Minibinder variants against Peroxiredoxin-2

Peroxiredoxin-2 is an antioxidant enzyme that reduces peroxides. Its site here combines hydrophobic strand residues with neighboring helices and loops that carry polar and charged groups.

Target sequence: MYLGCGHIPSGRYARGKYVVLFFYPLDFTFVCPTEIIAFSEHAADFRKLGCEVLGVSVDSQFTHLAWINTPRKEGGLGPLNIPLLADVTRSLSHDYGVLKEEDGIAYRGLFIIDGKGILRQITVNDLPVGRSVDEALRLVQAFQYTDEHGEVCPANWKPGSDTIKPNVDDSKEYFSKHS

Starting 72-residue minibinder: QPEFELQQGNTHVYEISPNLRVAAWEDAESTDDDPRYLALFTYREGGELRTLLFSFTDGEMDEVYELIEELQ

Computed backbone of the complex, before any changes:
């Protein structure tokens, strides 16, 4: 076999970016635009971290475009700094386990995927509550920090806070300091 | 082979095969003199869902098609 086995060329992984992939139920609704606009307004913050943010719904690309071309005062999105993916066949929503089969729409699933294509974090909210952009930013930074330093981020970690060396002896440095 | 038509927020998910979906769009850092694109690949490898996002230029389009051939 000439084609890819489990030994993916290192160049492919070396060129991979972090992804925040978030699903939302439908265009032209109420909670969804607040989330999309908030992520779009922080797109540059994610990009500085080597992370791209993508929204997904089951709506067509034409519905997405119409929504983007609708002013915010009229319930539209206005111009965006992130792409919206048209999951018309629902295959992405199904593969990620967020398709509400009886309604044919996605739950509010958010997936953080690293540059090697590995899923690192999942959030799923029920329909009435939007997700937090700040939490997504915090998590991306936390995973990148642990990837770079080999340490772990404790509960409620924020960028710049102490981390824990993951062995019995060296971890005591953290626990004696934060008791 | 899919032709990627990229507008602001207008990204089509292409069903390449039962095992592979691909979307591509113009990178926010793209310019007329240096066009750049992003591609999202969603595929299964050993039954596990894999999701790879990378950037590419016009000169790297052959690498994108080779990856599609490999993964589909």
């Amino acid at each position: 076999m000439y084609l890819g086995c489990g030994h993916i060329p290192s160049g492919r992984y070396a060129r991979g970016k972090y992804v925040v992939l978030f699903f939302y139920p439908l265009d032209f609704t109420f909670v969804c635009p607040t989330e999309i606009i908030a992520f779009s307004e922080h797109a540059a913050d994610f990009r500085k971290l080597g992370c791209e943010v993508l929204g997904v719904s089951v709506d067509s690309q034409f519905t997405h475009l119409a929504w983007i071309n609708t002013p915010r005062k009229e319930g539209g999105l206005g111009p965006l700094n992130i792409p919206l993916l048209a999951d018309v066949t629902r295959s992405l929503s199904h593969d990620y386990g967020v398709l509400k089969e009886e309604d044919g729409i996605a739950y509010r699933g958010l997936f953080i995927i690293d540059g090697k294509g590995i899923l690192r974090q999942i959030t799923v909210n029920d329909l009435p509550v939007g997700r937090s952009v700040d939490e997504a930013l915090r998590l991306v930074q936390a995973f990148q920090y642990t990837d770079e330093h080999g340490e772990v981020c404790p509960a409620n970690w924020k960028p710049g806070s102490d981390t824990i060396k993951p062995n019995v002896d060296d971890s005591k440095e953290y626990f004696s300091k934060h008791s | 082979q899919p032709e990627f038509e990229l507008q602001q927020g207008n990204t089509h998910v292409y069903e390449i095969s039962p095992n592979l979906r691909v979307a591509a769009w113009e990178d926010a850092e793209s310019t007329d003199d240096d066009p750049r694109y992003l591609a999202l690949f969603t595929y299964r490898e050993g039954g596990e869902l894999r999701t790879l996002l990378f950037s590419f230029t016009d000169g790297e389009m052959d690498e994108v098609y080779e990856l599609i051939e490999e993964l589909q």

Every structure and binding verdict below is computed rather than measured by experiment. Each step is compared with the parent sequence, meaning the best design so far, and all mutations are in the binder.

Q: Does R21->K improve complementarity at the interface with the target?

A: No, predicted binding is about unchanged. On binder strand 3, lysine keeps arginine's salt bridge to target D95 but loses its hydrogen bond to target S91, apparently at little cost. The parent sequence keeps R21.

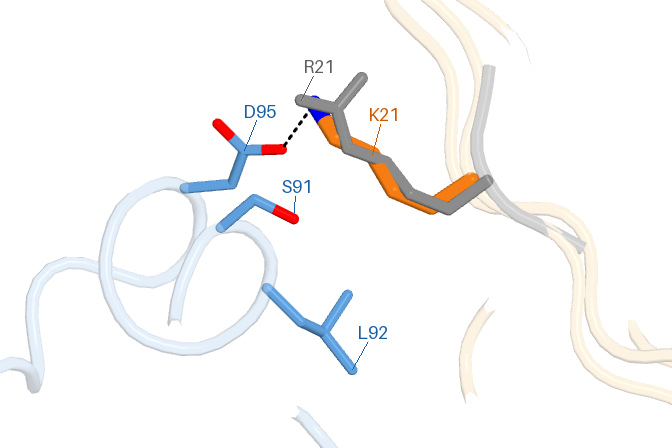
R21->K beside target S91, L92 and D95, with the old side chain gray, the new one orange and target residues blue. Dashes in these pictures mark polar contacts in a single prediction; the discussion ignores those that don't recur across predictions.

Q: How does T11->A affect this binder compared with the parent sequence?

A: It is predicted to outperform the parent and is carried forward. On strand 1, threonine rests against target L85 and makes a backbone hydrogen bond to target A86. Alanine gives up the side-chain contact, keeps that bond and adds another to target L84. The smaller residue may let the two backbones pair more closely.

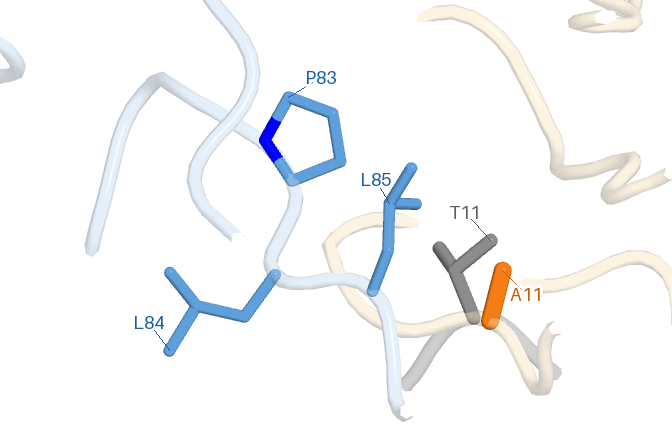
T11->A beside target P83, L84 and L85.

Q: Is the H12->F + E15->F + R44->K variant predicted to bind less well than the parent sequence?

A: Yes, much weaker binding is predicted, and the set is dropped. Binder H12 on strand 1 and E15 on strand 2 touch target V88 and S91 respectively, whereas neither phenylalanine finds a stable partner. Lysine on strand 4 preserves the salt bridge to target D95. The binder shifts, and its A11 loses the backbone bond to target A86, but no single mutation can be blamed.

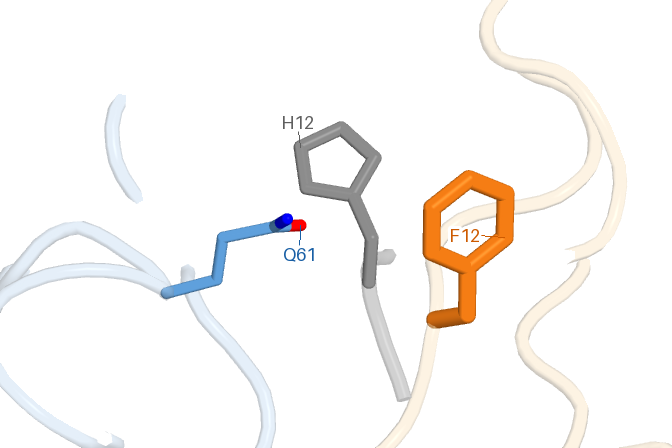
H12->F near target Q61, with the old binder overlaid on the new pose.

Q: Does T51->F improve the fit to the target?

A: No, predicted binding worsens, so T51 stays. This strand 5 threonine hydrogen-bonds to target Y96 and touches target I113. Phenylalanine contacts both but cannot make that bond, and the binder repositions. The ring may be too bulky for this spot.

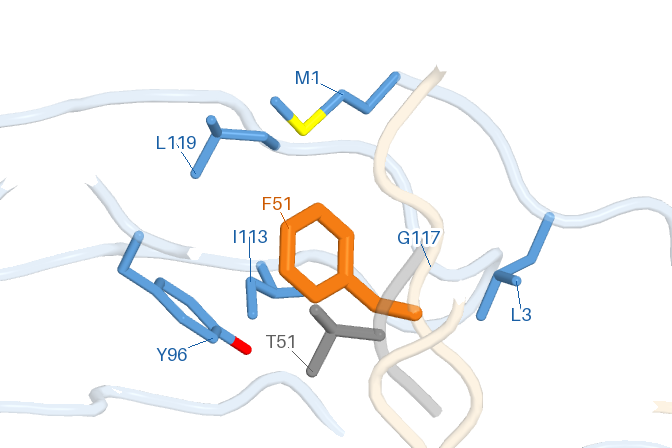
T51->F among target residues including Y96, I113 and G117.

Q: How does R50->Q + L53->K + E60->K compare with the parent sequence?

A: It is predicted to underperform by a wide margin and is discarded. On strand 5, lysine keeps leucine's contacts with target V19 and E52 but brings a positive charge near target K17, a plausible source of repulsion. Binder Q50 meets target C5 and G6, where arginine only grazes target G117, and loop position 60 has no lasting contact either way. The pose also moves, and the individual effects remain unresolved.

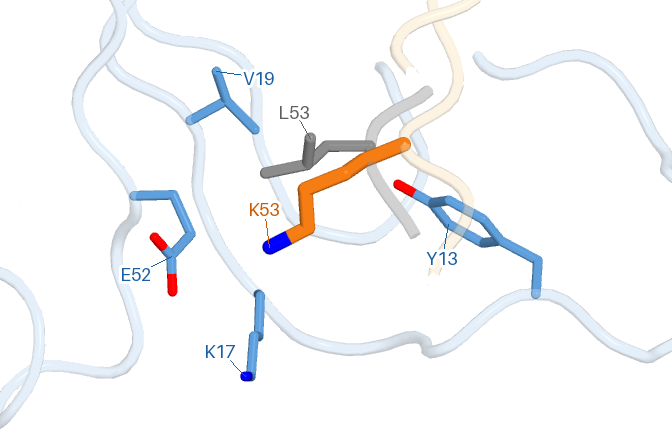
L53->K beside target Y13, K17, V19 and E52.

Q: Is weaker binding expected from E63->M than from the parent sequence?

A: No, comparable binding is expected. Glutamate on binder helix 1 only brushes target P9 and R12, while methionine lies against that arginine. This peripheral contact seems to add little, and E63 stays.

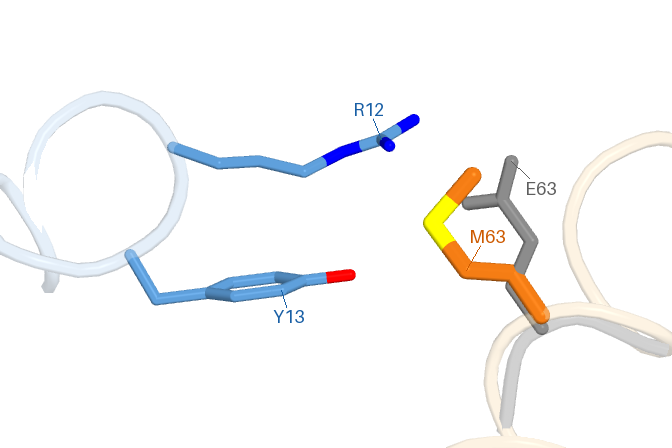
E63->M beside target R12 and Y13.

Q: Does A11->W + E45->Q + R50->Y improve complementarity at the interface?

A: No, predicted binding worsens sharply, and the parent sequence stands. Tryptophan reaches target P83 and L85, but the binder shifts, and both its G9 and position 11 lose their backbone bonds to target L84. Binder Y50 meets target C5 and G6, while position 45 on strand 4 remains without a partner. Bulk at position 11 may disrupt the strand pairing, though this step does not isolate it.

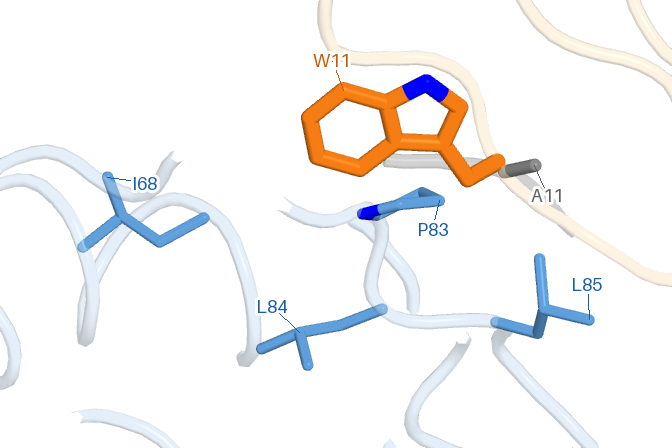
A11->W beside target I68, P83, L84 and L85.

Q: How does A23->M affect the binder relative to the parent sequence?

A: It is predicted to fall far short of the parent, so A23 stays. Both side chains touch target L85 from strand 3, but with methionine, binder V13 loses target L85 and binder H12 loses target V88. The longer chain may crowd its neighbors off the surface, even though its chemistry suits a hydrophobic patch.

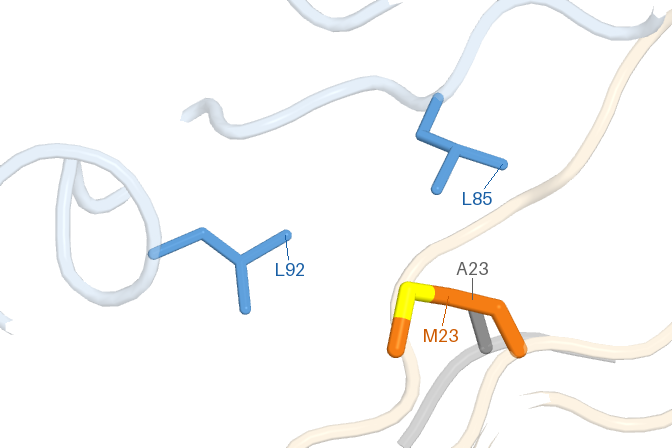
A23->M beside target L85 and L92.

Q: Would the R21->A variant be expected to bind less well than the parent sequence?

A: No, similar binding is expected, and R21 is retained. Alanine gives up the salt bridge to target D95 and the hydrogen bond to target S91, and scarcely reaches the surface. Together with the lysine variant, this suggests that these attractive-looking bonds contribute little, perhaps because water competes for the same groups.

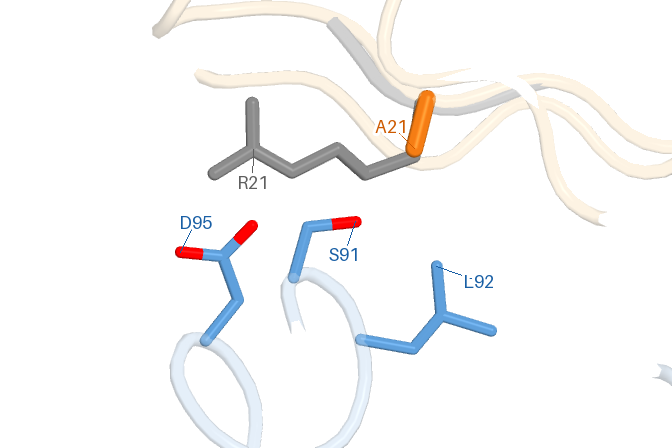
R21->A beside target S91, L92 and D95.

Q: Does Y43->K make the interface more complementary?

A: No, modelled binding is essentially unchanged. Tyrosine on strand 4 only skims target C5, and lysine makes no persistent contact, so there appears to be little to lose. The parent sequence keeps Y43.

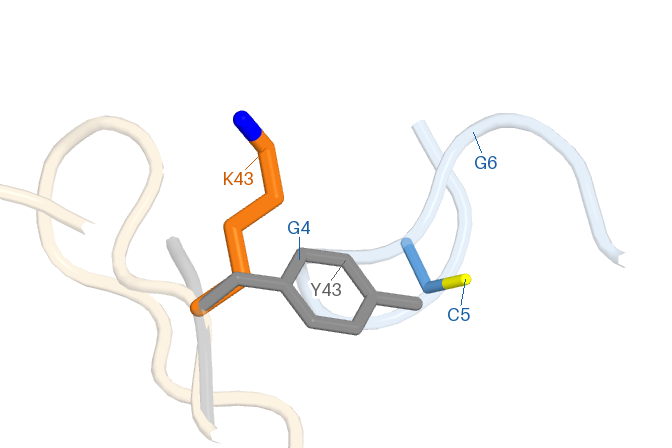
Y43->K near target G4, C5 and G6.

Q: How does E63->F fare against the parent sequence?

A: It is predicted to roughly match the parent and is not adopted. Like methionine, phenylalanine replaces glutamate's glancing contact with a closer one against target R12. Neither a flexible nor an aromatic hydrophobic group brings a clear predicted gain at this helix position.

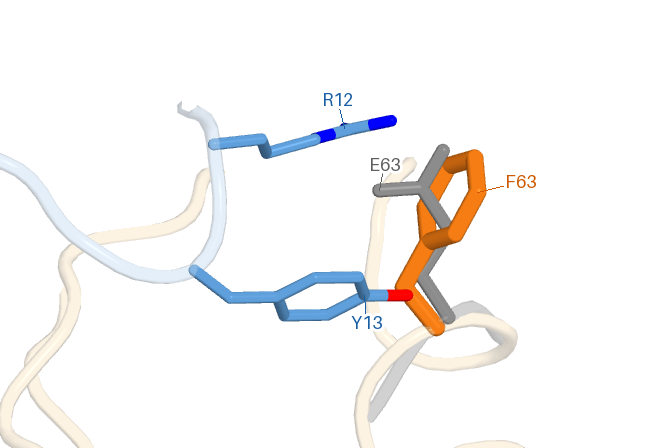
E63->F beside target R12 and Y13.

Q: Is the N10->V variant predicted to bind less well than the parent sequence?

A: No, better binding is predicted, and V10 is carried forward. Asparagine on strand 1 touches target Q61 and hydrogen-bonds to its backbone. Valine forfeits that bond but nestles against target Q61, H64 and L65. Broader nonpolar contact with this helix, along with valine's preference for strands, may explain the gain.

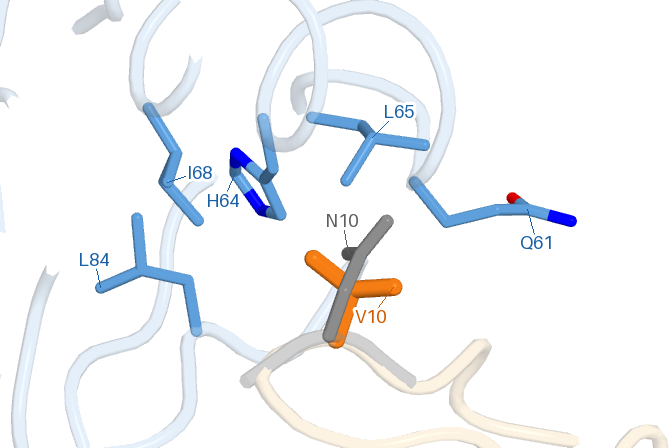
N10->V beside target Q61, H64, L65, I68 and L84.

Q: Does G9->I + A11->V + E60->Y improve the fit at the interface?

A: No, predicted binding is far worse, and none is kept. Isoleucine in the loop adds contacts with target L80 and N81, valine adds target L85, and tyrosine finds no regular partner. Positions 9 and 11 keep their backbone bonds, but binder V13 loses its bond to target A86. Extra bulk may strain the paired strands, although the mutations cannot be judged separately.

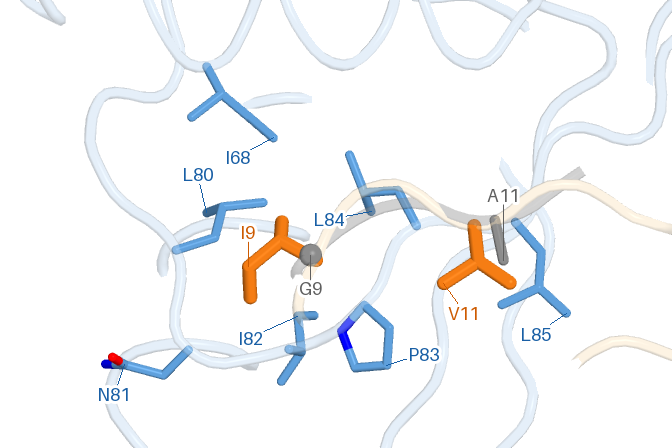
G9->I + A11->V beside target I68 and the stretch from L80 to L85.

Q: How does E45->F affect this binder compared with the parent sequence?

A: It is expected to perform about the same, so E45 stays. Glutamate has no consistent contact, and phenylalanine only grazes target H7, suggesting that this position lies outside the working interface.

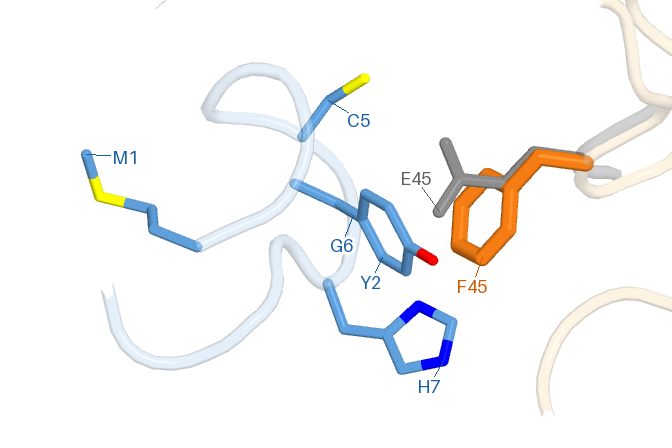
E45->F near target M1, Y2, C5, G6 and H7.

Q: Is weaker binding expected from E45->L + T51->L + S55->F than from the parent sequence?

A: No, better binding is expected, and all three are carried forward. Binder L51 loses threonine's hydrogen bonds to target Y96 and G117 but sits against hydrophobic target V19 and I113, perhaps fitting where the rigid phenylalanine does not. Further along strand 5, F55 engages target Y13, K17 and E52, where serine has no stable contact. Binder L45 stays out of contact, while binder D27 and E29 gain salt bridges to target R47. The strand 5 changes are plausible contributors, but neither is tested alone.

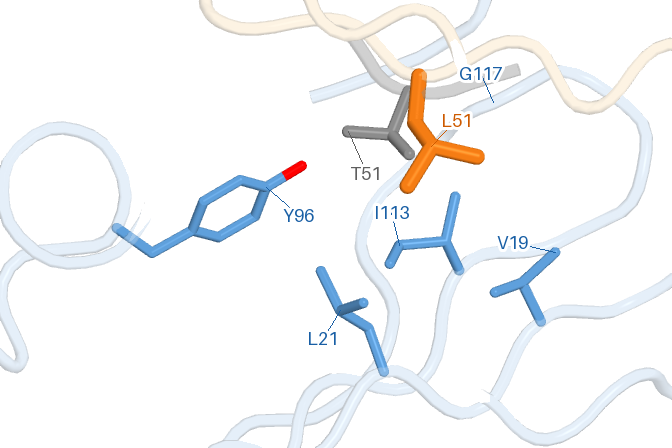
T51->L beside target V19, L21, Y96, I113 and G117.

Q: Does H12->P improve complementarity with the target?

A: No, predicted binding stays about level, and H12 remains. Proline keeps histidine's contact with target Q61 but loses target V88. Proline often disturbs strands, and the contacts do not clearly explain why it is tolerated here.

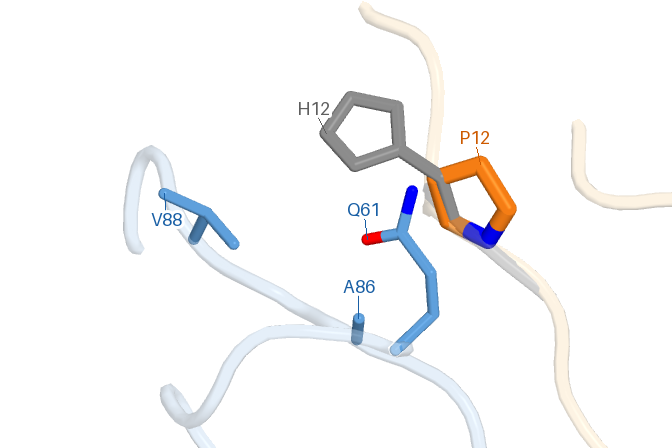
H12->P beside target Q61, A86 and V88.

The best design overall carries N10->V + T11->A + E45->L + T51->L + S55->F. It is predicted to bind far better than the start, with a confidently modelled interface.

Final sequence: QPEFELQQGVAHVYEISPNLRVAAWEDAESTDDDPRYLALFTYRLGGELRLLLFFFTDGEMDEVYELIEELQ

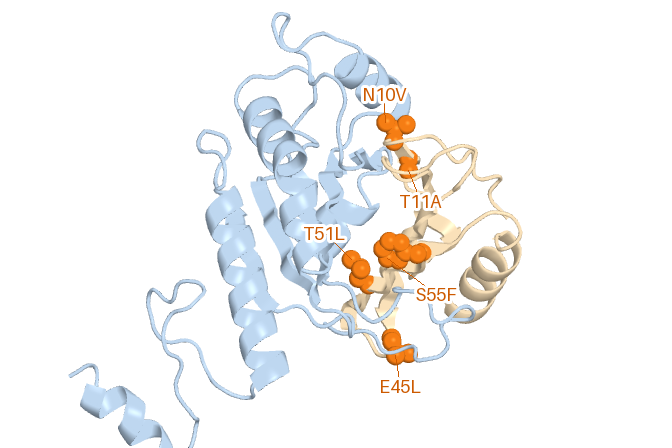
The whole final complex, with the target pale blue, the binder pale orange and side chains that differ from the start as orange spheres.

The predictions favor a binder whose positions 9, 11 and 13 pair backbone to backbone with target L84 and A86. Small alanine suits position 11, and valine at position 10 suits the target helix around Q61 and H64. Hydrophobic binder V13, W25 and L40 cover the patch around target L54 and L85, with position 23 kept small. On strand 5, the favored combination is leucine at 51 and 53 against target V19, plus an aromatic ring at 55 beside target Y13. Salt bridges to target D95 and R47 border these patches, though the one from binder R21 appears dispensable.

The predictions argue against methionine at binder position 23 and phenylalanine at 51. Less certainly, since the evidence comes from combined mutations, they disfavor bulk at 9 and 11, phenylalanines at 12 and 15, and a positive charge at 53 next to target K17. The single mutations tried at binder positions 43, 45 and 63 make little predicted difference.